Mutations in a nanobody against a BAH domain-containing protein

The target is a BAH domain-containing protein from Phaseoleae, the bean tribe of legumes, and the chain used here may be only one domain of it. BAH domains are often found in proteins that work on chromatin. The binder is a nanobody, a single antibody domain that usually recognizes its target through three loops, CDR1, CDR2 and CDR3, carried on a framework.

Target sequence: MKNVPFVVGDHVTMRPPDTNKPPYVARVEKIEPCRKNDVKVHVRWYYRPEDSIGGRRRFHGVKELFLSDHYDVQSAHAIEGKCVVHSFKNYTKLQDVAAEDYYYRFEYKAATGTFTPDRVVV
Starting binder sequence: QVQLQESGGGLVQPGGSLRLSCAASGTTFSDYYMGWYRQAPGKERELVASIAMRGMKYYAESVEGRFTISRDNVKNTLYLQMNSLKPEDTAMYYCRDIRTQSWGQGTQVTVSS

Co-folded model of the target and the binder:
């Protein structure tokens, strides 16, 4: 917010409670009108495998995230920067993978820990 | 092995508050994945709230804004602060270590006028 302009649809990194840990990753779904100095953003979380019920498994990539059904409201002050979360198909086409590039293969249901592949059309 | 003991349930009027506690014993875990579940008679057990290893909290839609999950890693205790209680919150509440699939014995919460 202060240092990083963003819009609805952007992917962002967000400050975790322990700043020594990797940031959270989210998609901005809605930006509420500003009240005083604290703009609220509605986000959809991408989970890191280690944050999921099943934990990180050997077949999970270092840059892999899960697109969750977990929506939340956060202060825009928690946004640390922008990133890009690719579909797995597009990620494999990258010539160079930067530090801010991530990907997802699975949708993740936060209440149950179950996954649905985003592949209803082959 | 982790052993879990819930407490803090009881009878409360609509709009009231309760704080549930879950004491974990056996080993101290600062990073473990914990949750509160509830089961009303004739219904399936459902997740109410969870707190992940890195502290991310999840709430069921039906309790969002009214309940707060937290933990005290020094006391090895999980909490559920329940505010603005409604009759539909009546259930047996269970603490769970999600990774090990360990359950507590439950504590009854009854919301009735």
């Amino acid at each position: 917010m202060k240092n990083v302009p963003f819009v609805v649809g952007d992917h962002v990194t967000m400050r975790p409670p322990d700043t020594n840990k990797p940031p959270y990753v989210a998609r901005v779904e809605k930006i509420e009108p500003c009240r005083k100095n604290d703009v609220k953003v509605h986000v959809r979380w991408y989970y890191r495998p280690e944050d999921s019920i099943g934990g990180r498994r050997r077949f999970h990539g270092v840059k892999e995230l899960f697109l969750s059904d977990h929506y939340d409201v956060q202060s825009a002050h928690a946004i640390e920067g922008k990133c890009v979360v690719h579909s797995f198909k597009n990620y494999t086409k990258l010539q160079d993978v930067a530090a801010e590039d991530y990907y997802y293969r699975f949708e993740y249901k936060a209440a149950t820990g179950t996954f649905t592949p985003d592949r209803v059309v082959v | 092995q982790v052993q879990l003991q819930e407490s803090g349930g009881g009878l409360v009027q609509p709009g009231g508050s309760l704080r549930l506690s879950c004491a974990a014993s056996g080993t101290t875990f600062s990073d473990y994945y914990m949750g509160w579940y509830r089961q009303a008679p004739g219904k399936e057990r459902e997740l109410v709230a969870s707190i992940a290893m890195r502290g991310m909290k999840y709430y069921a839609e039906s309790v969002e804004g009214r309940f707060t999950i937290s933990r005290d890693n020094v006391k090895n205790t999980l909490y559920l602060q329940m505010n603005s209680l409604k009759p539909e919150d009546t259930a047996m509440y269970y603490c769970r270590d999600i990774r090990t699939q360990s359950w507590g014995q439950g504590t009854q919460v009854t919301v009735s006028s």

Residues are numbered sequentially along each chain, not by an antibody scheme. The target site combines two kinds of surface. One is largely aromatic, with Tyr24, Trp45 and Tyr47 on strands and His70 in a loop nearby. The other is acidic, with Glu50 and Asp51 in a helix, and it leads into the loop residues Ser52 and Ile53. Lys21, Ala110 and Ala111 lie in other loops of the site.

In the starting model, the binder's CDR2 did much of the work. Its Met56 lay against Tyr24, Trp45, Tyr47 and His70, its Tyr58 met His70, Ala110 and Ala111, and its Arg54 formed a salt bridge with the target's Asp51. Tyr33 in CDR1 and Ile98 in CDR3 touched Ile53, while Arg99 in CDR3 hydrogen-bonded to the target's backbone. Structures and outcomes alike were computed; no binding was measured.

Each trial below was compared with the running best, which at first was the starting design.

1. Trial 1 was Arg54Phe, in CDR2 of the binder. The predicted effect was strongly negative, and the running best stayed as it was. Arg54 had paired with the target's Asp51 and hydrogen-bonded to the backbone of Pro22, although it also sat near the like-charged Arg48. The model gave no dependable placement for Phe54. A likely reason is that phenylalanine has no charge or polar group with which to answer Asp51.

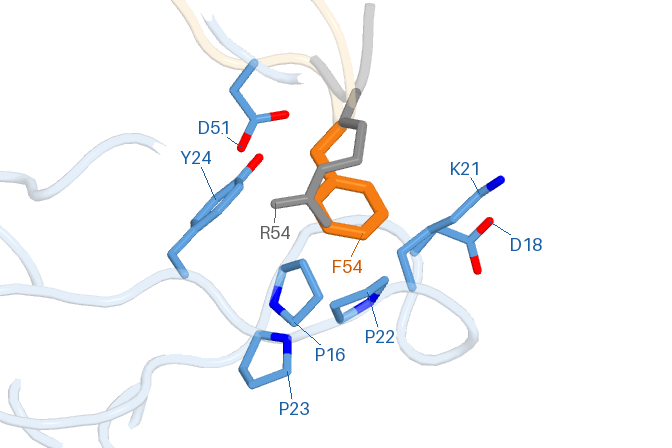
Arg54Phe laid onto the earlier design's pose, with the old binder side chain in gray, the new one in orange and target residues, including Pro22, Tyr24 and Asp51, in blue. Only one of the repeated predictions is pictured each time, with dashes for its possible hydrogen bonds; the text goes by what most predictions agree on, which may be fewer bonds.

2. Trial 2 was Met53Leu/Arg54Ser, two neighboring changes in CDR2. The pair scored above the running best and was carried forward. Ser54 gave up the salt bridge, but its side chain hydrogen-bonded to the target's Asp51 and its backbone to both Tyr24 and Asp51. Leu53 made only light contact with Lys21, Glu50 and Asp51, and the binder's Ala52 now touched Asp51. Serine's small, polar side chain may suit this spot, but the trial cannot divide the credit between the two mutations.

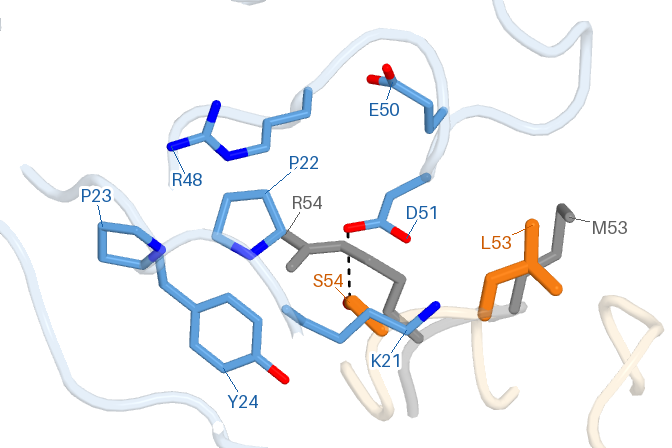
Met53Leu/Arg54Ser on the binder, shown with target residues including Lys21, Tyr24, Arg48, Glu50 and Asp51.

3. Trial 3 was Ser54Pro, at the position just changed. It was heavily disfavored by the calculation, so Ser54 stayed. Serine had bonded to Asp51 through its side chain and to Tyr24 and Asp51 through its backbone; proline had no reliable modelled position. Proline lacks the hydroxyl group and stiffens the backbone, either of which could plausibly upset this arrangement.

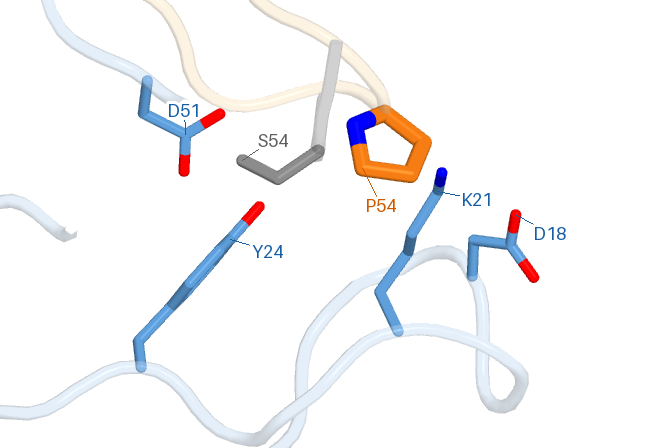
Ser54Pro laid onto the earlier design's pose, near target residues Lys21, Tyr24 and Asp51.

4. Trial 4 was Gly55Glu, next door in CDR2. The calculation saw no clear difference, and Gly55 was kept. Glycine had only grazed the target's Pro17 and Tyr24, and glutamate did the same. The longer, charged side chain apparently found no partner that would repay its presence.

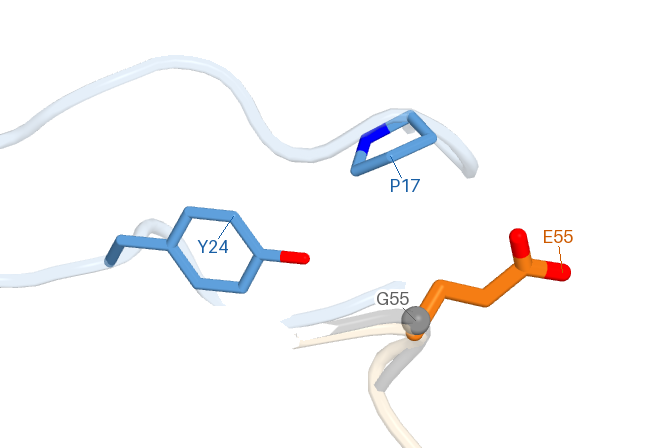
Gly55Glu on the binder, with target residues Pro17 and Tyr24.

5. Trial 5 was Ala52Met, also in CDR2. Computed binding went up, and Met52 joined the running best. Ala52 had touched only the target's Asp51, whereas Met52 reached both Asp51 and Tyr47. The probable gain is extra nonpolar contact with the tyrosine ring, which alanine is too short to provide.

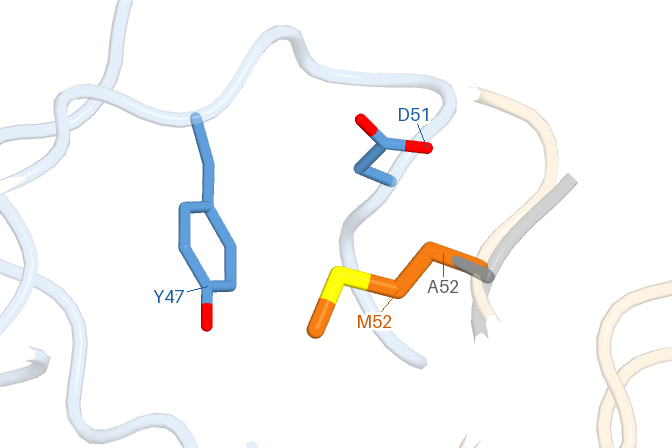
Ala52Met on the binder, with target residues Tyr47 and Asp51.

6. Trial 6 was Leu53Thr. It came out about level with the running best, which kept Leu53. The binder's backbone at this position bonded to Asp51 before and after. Threonine's side chain added a hydrogen bond to the backbone of Glu50, yet no predicted benefit followed. Perhaps the new bond only offset the loss of leucine's nonpolar surface.

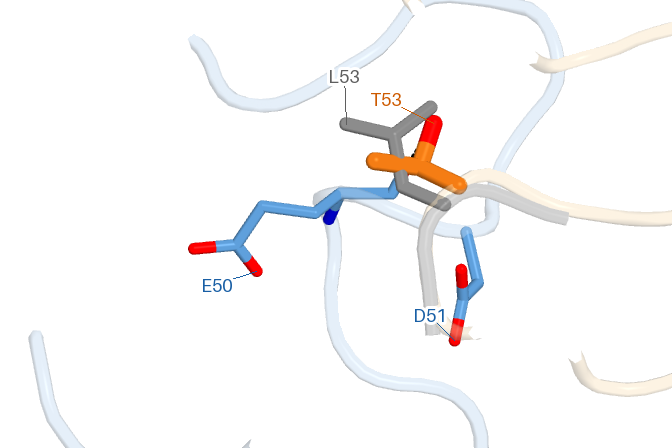
Leu53Thr on the binder, with target residues Glu50 and Asp51.

7. Trial 7 was Tyr33Pro, in CDR1. It scored below the running best, and Tyr33 was retained. The tyrosine had rested against the target's Ser52 and Ile53, while proline held no lasting contact with the target. Losing a broad aromatic side chain is the simplest explanation.

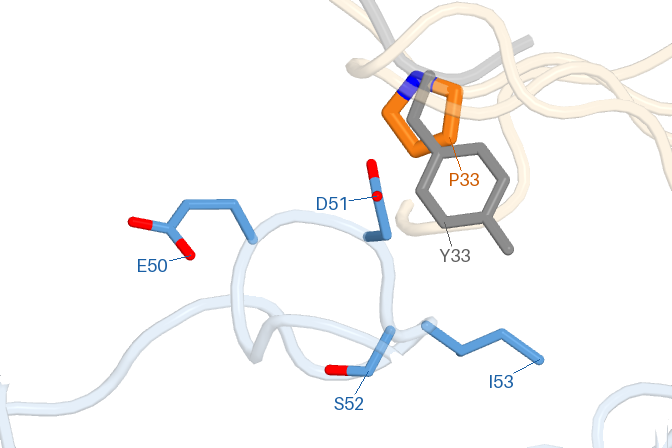
Tyr33Pro on the binder, with target residues Glu50, Asp51, Ser52 and Ile53.

8. Trial 8 was Met56Gln/Arg99Gly, joining a change in CDR2 to one in CDR3. The pair was expected to hurt badly and was not carried forward. Met56 had filled the aromatic patch of Tyr24, Trp45, Tyr47 and His70, and Arg99's side chain had bonded to the backbone of Glu50. Neither replacement was placed with confidence. One change put a polar group among aromatic rings and the other removed a side chain altogether, so the blame cannot be assigned.

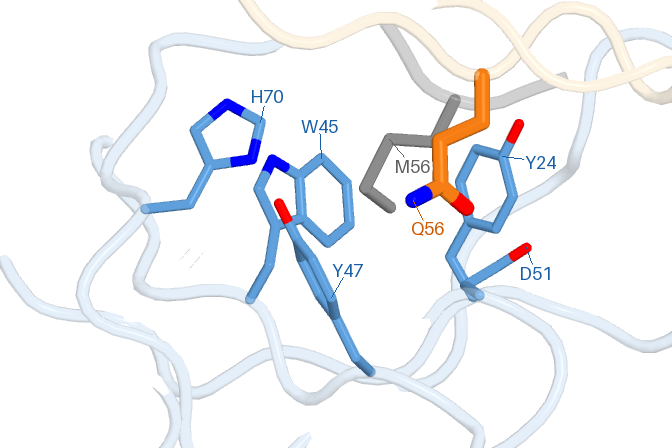
Met56Gln, one of this trial's two mutations, laid onto the earlier design's pose near target residues Tyr24, Trp45, Tyr47 and His70.

9. Trial 9 was Asp31Asn/Met56Tyr, in CDR1 and CDR2. The predicted effect was again strongly negative, and both original residues stayed. Asp31 had formed a salt bridge with the target's Lys21, which uncharged asparagine cannot do. Tyrosine is bulkier than the methionine it replaced in the aromatic patch. Either change might account for the drop, and the model offered no trustworthy contacts to decide between them.

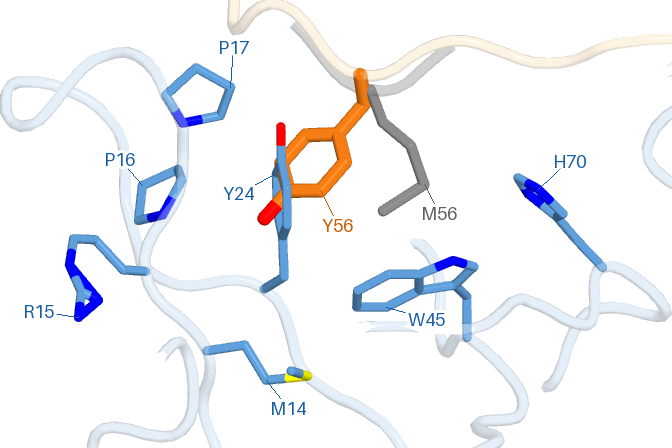
Met56Tyr, one of this trial's two mutations, laid onto the earlier design's pose near target residues including Tyr24, Trp45 and His70.

10. Trial 10 was Tyr58Gln, at the far end of CDR2. Computed binding went down, and Tyr58 remained. Gln58 still touched the target's His70 but lost Ala110 and Ala111, and the binder's framework residue Leu47 lost its own contact with Ala111. Glutamine is smaller and more polar than tyrosine, so it probably covers this nonpolar corner less well.

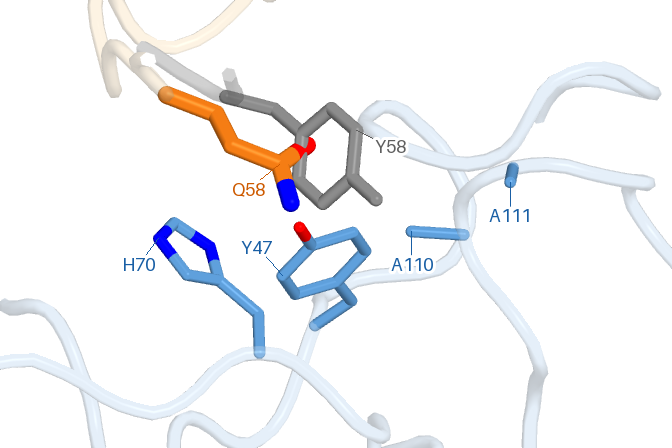
Tyr58Gln on the binder, with target residues Tyr47, His70, Ala110 and Ala111.

11. Trial 11 was Ser54Tyr/Arg99Lys, in CDR2 and CDR3. The calculation put it far below the running best, which was left unchanged. Ser54 had bonded to Asp51 and lain against Tyr24; Arg99 had bonded to the backbone of Glu50. No dependable pose emerged for either new residue. Tyrosine's bulk is a plausible problem at position 54, but the lysine may have contributed.

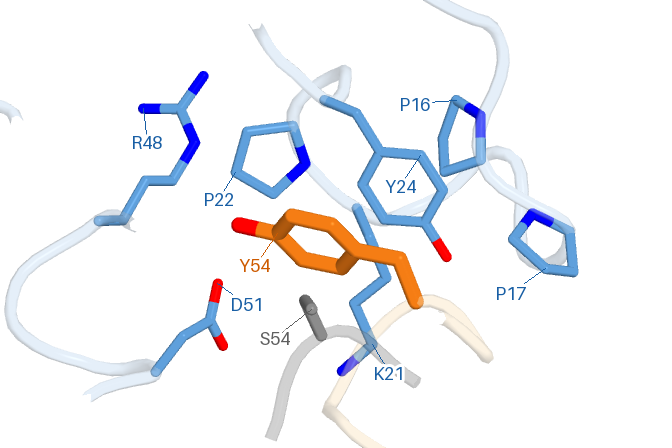
Ser54Tyr, one of this trial's two mutations, with target residues including Lys21, Tyr24, Arg48 and Asp51.

12. Trial 12 was Leu53Met/Ser54Phe, which restored the starting residue at position 53 and put an aromatic one at 54. The combination was strongly disfavored, and Leu53 and Ser54 were kept. Their hydrogen bonds to Asp51 could not be traced in the variant, whose pose was uncertain. Phenylalanine's large, nonpolar ring is the likelier culprit, since methionine had been tolerated at 53 in the starting design, but the pair was not separated.

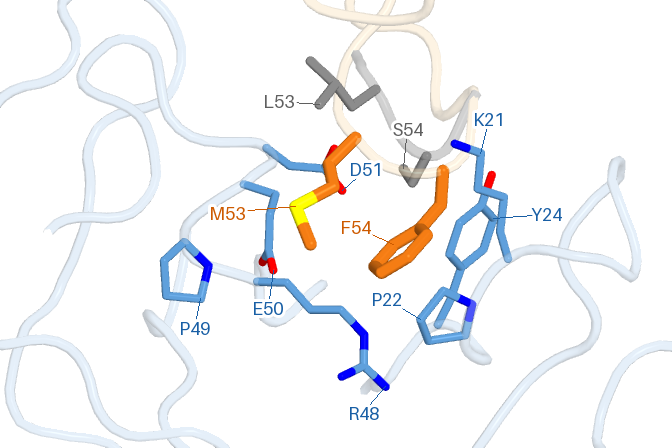
Leu53Met/Ser54Phe laid onto the earlier design's pose, near target residues including Tyr24, Arg48, Glu50 and Asp51.

13. Trial 13 was Tyr33Leu, back in CDR1. A large predicted loss followed, and Tyr33 stayed. Leu33 kept contact with the target's Ile53 but not Ser52, and the binder's Arg99 lost its hydrogen bond to the backbone of Glu50. Leucine is nonpolar but not aromatic, which suggests that greasiness alone does not replace the tyrosine.

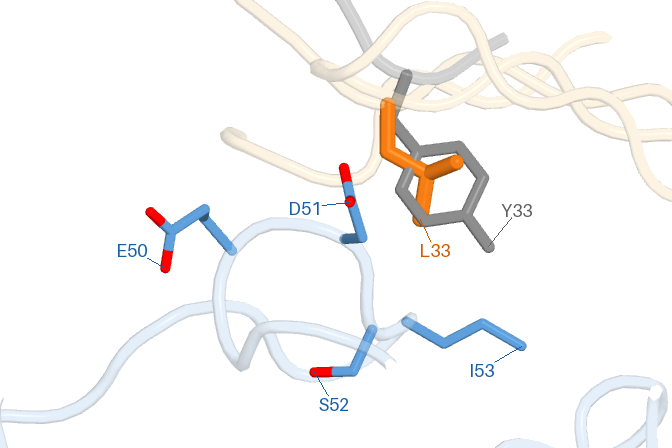
Tyr33Leu on the binder, with target residues Glu50, Asp51, Ser52 and Ile53.

14. Trial 14 was Met56Leu, in the middle of CDR2. The two designs were predicted to be near equals, and Met56 was kept. Leucine preserved every listed contact: the backbone hydrogen bond to Tyr24 and the packing against Tyr24, Trp45, Tyr47 and His70. The two side chains are both nonpolar and similar in size, which fits the result.

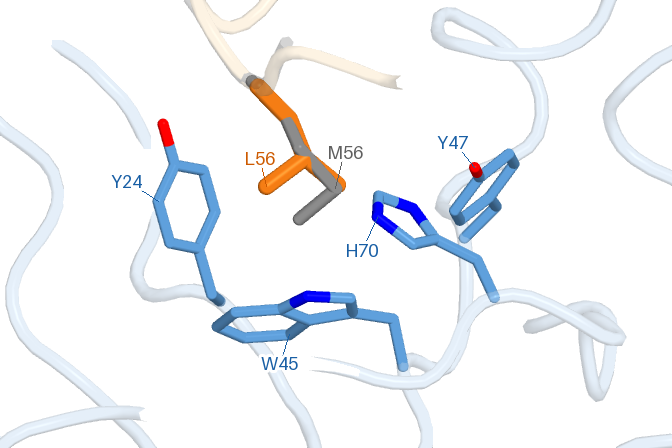
Met56Leu on the binder, with target residues Tyr24, Trp45, Tyr47 and His70.

15. Trial 15 was Met56Glu. This single mutation was expected to hurt severely, and it was dropped. Met56 had sat among the target's aromatic residues, where the model could not settle Glu56. Burying a negative charge against a mostly nonpolar surface is costly, and that probably explains the fall.

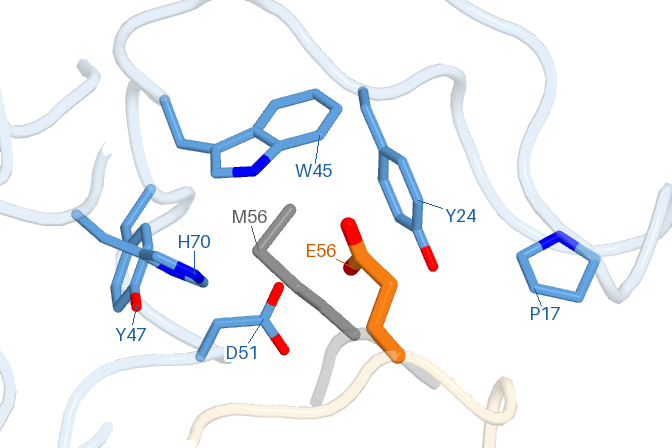
Met56Glu laid onto the earlier design's pose, near target residues including Tyr24, Trp45, Tyr47 and His70.

16. Trial 16 was Tyr33Val. It was disfavored by the calculation, though less sharply than the leucine at this position, and Tyr33 held its place. Val33 touched Asp51 instead of Ser52 and Ile53, and Arg99's bond to the backbone of Glu50 disappeared again. The absence of an aromatic ring fits all three losses seen at position 33, but the contacts do not explain why leucine fared worse than valine.

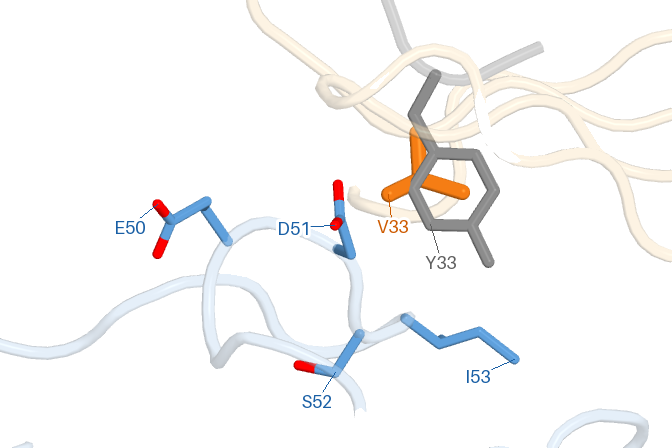
Tyr33Val on the binder, with target residues Glu50, Asp51, Ser52 and Ile53.

17. Trial 17 was Met56Thr. The predicted effect was strongly negative, leaving Met56 in the running best. Threonine had no confident placement in the patch formed by Tyr24, Trp45, Tyr47 and His70. It is shorter and more polar than methionine, so it likely fills that surface poorly.

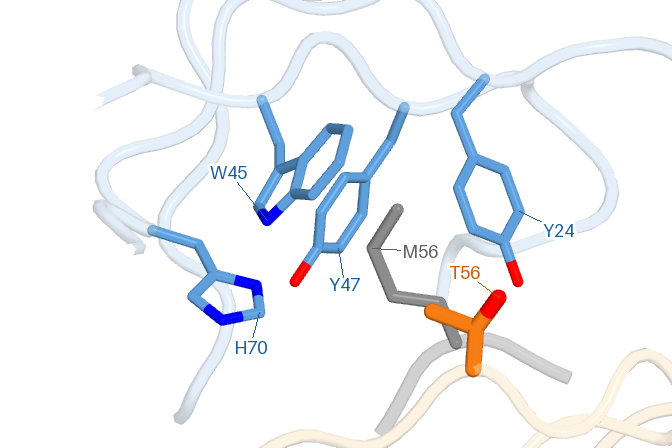
Met56Thr laid onto the earlier design's pose, near target residues Tyr24, Trp45, Tyr47 and His70.

18. Trial 18 was Ser54Lys/Tyr58Phe, both in CDR2. It scored far below the running best and was not adopted. Ser54 had bonded to Asp51, and Tyr58 had covered His70, Ala110 and Ala111; neither new residue was modelled reliably. Lysine's positive charge might have been expected to attract Asp51, but any such attraction did not rescue the pair. The contacts do not show which mutation did the harm.

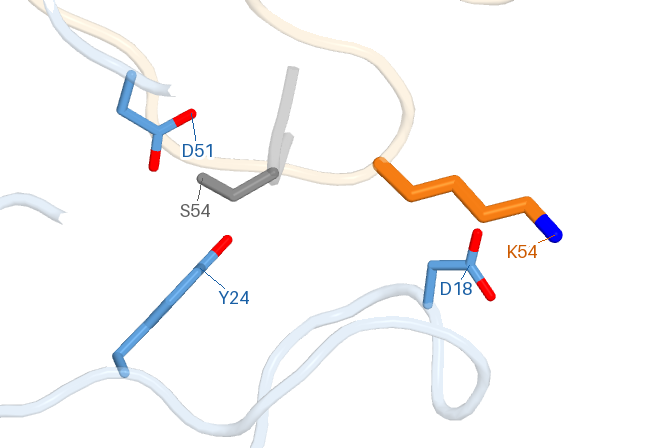
Ser54Lys, one of this trial's two mutations, laid onto the earlier design's pose near target residues Asp18, Tyr24 and Asp51.

The overall best was therefore the design reached in Trial 5, which differs from the start by Ala52Met, Met53Leu and Arg54Ser. It was predicted to be far better than the starting design, with moderate confidence in its modelled interface.

Final binder sequence: QVQLQESGGGLVQPGGSLRLSCAASGTTFSDYYMGWYRQAPGKERELVASIMLSGMKYYAESVEGRFTISRDNVKNTLYLQMNSLKPEDTAMYYCRDIRTQSWGQGTQVTVSS

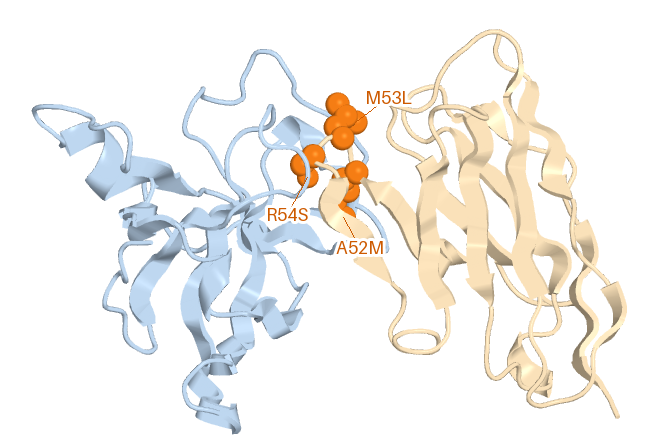
The whole final complex, with the target in pale blue, the binder in pale orange and the side chains that differ from the start as orange spheres.

What this target wants from a binder, as far as the predictions go, is a nonpolar center with well-placed polar contacts around it. Position 56 faces the aromatic patch and favors a nonpolar side chain of medium size: methionine and leucine were equivalent, while glutamate and threonine were strongly disfavored. Glutamine and tyrosine also failed there, but only alongside other mutations. Position 52 favors methionine over alanine, apparently for its reach to Tyr47.

Position 54, facing Asp51, favors small, polar serine. Proline was clearly disfavored there, as was phenylalanine in the starting design; tyrosine and lysine are doubtful choices, tested only in pairs. Serine's own advantage over arginine is likewise unproven, because it arrived together with Leu53. Position 53 seems more forgiving, with leucine and threonine about equal, and position 55 gained nothing from glutamate.

At position 33 the predictions favor keeping tyrosine against Ser52 and Ile53, since proline, leucine and valine all lost ground. Tyrosine is also preferred to glutamine at position 58, beside His70 and the two alanines; whether phenylalanine would serve there remains open. Asp31 and Arg99 make sensible polar contacts with Lys21 and the backbone of Glu50, and keeping them is the cautious choice, although neither was tested alone. Above all, the predictions advise against placing charge in the aromatic patch or bulk beside Asp51.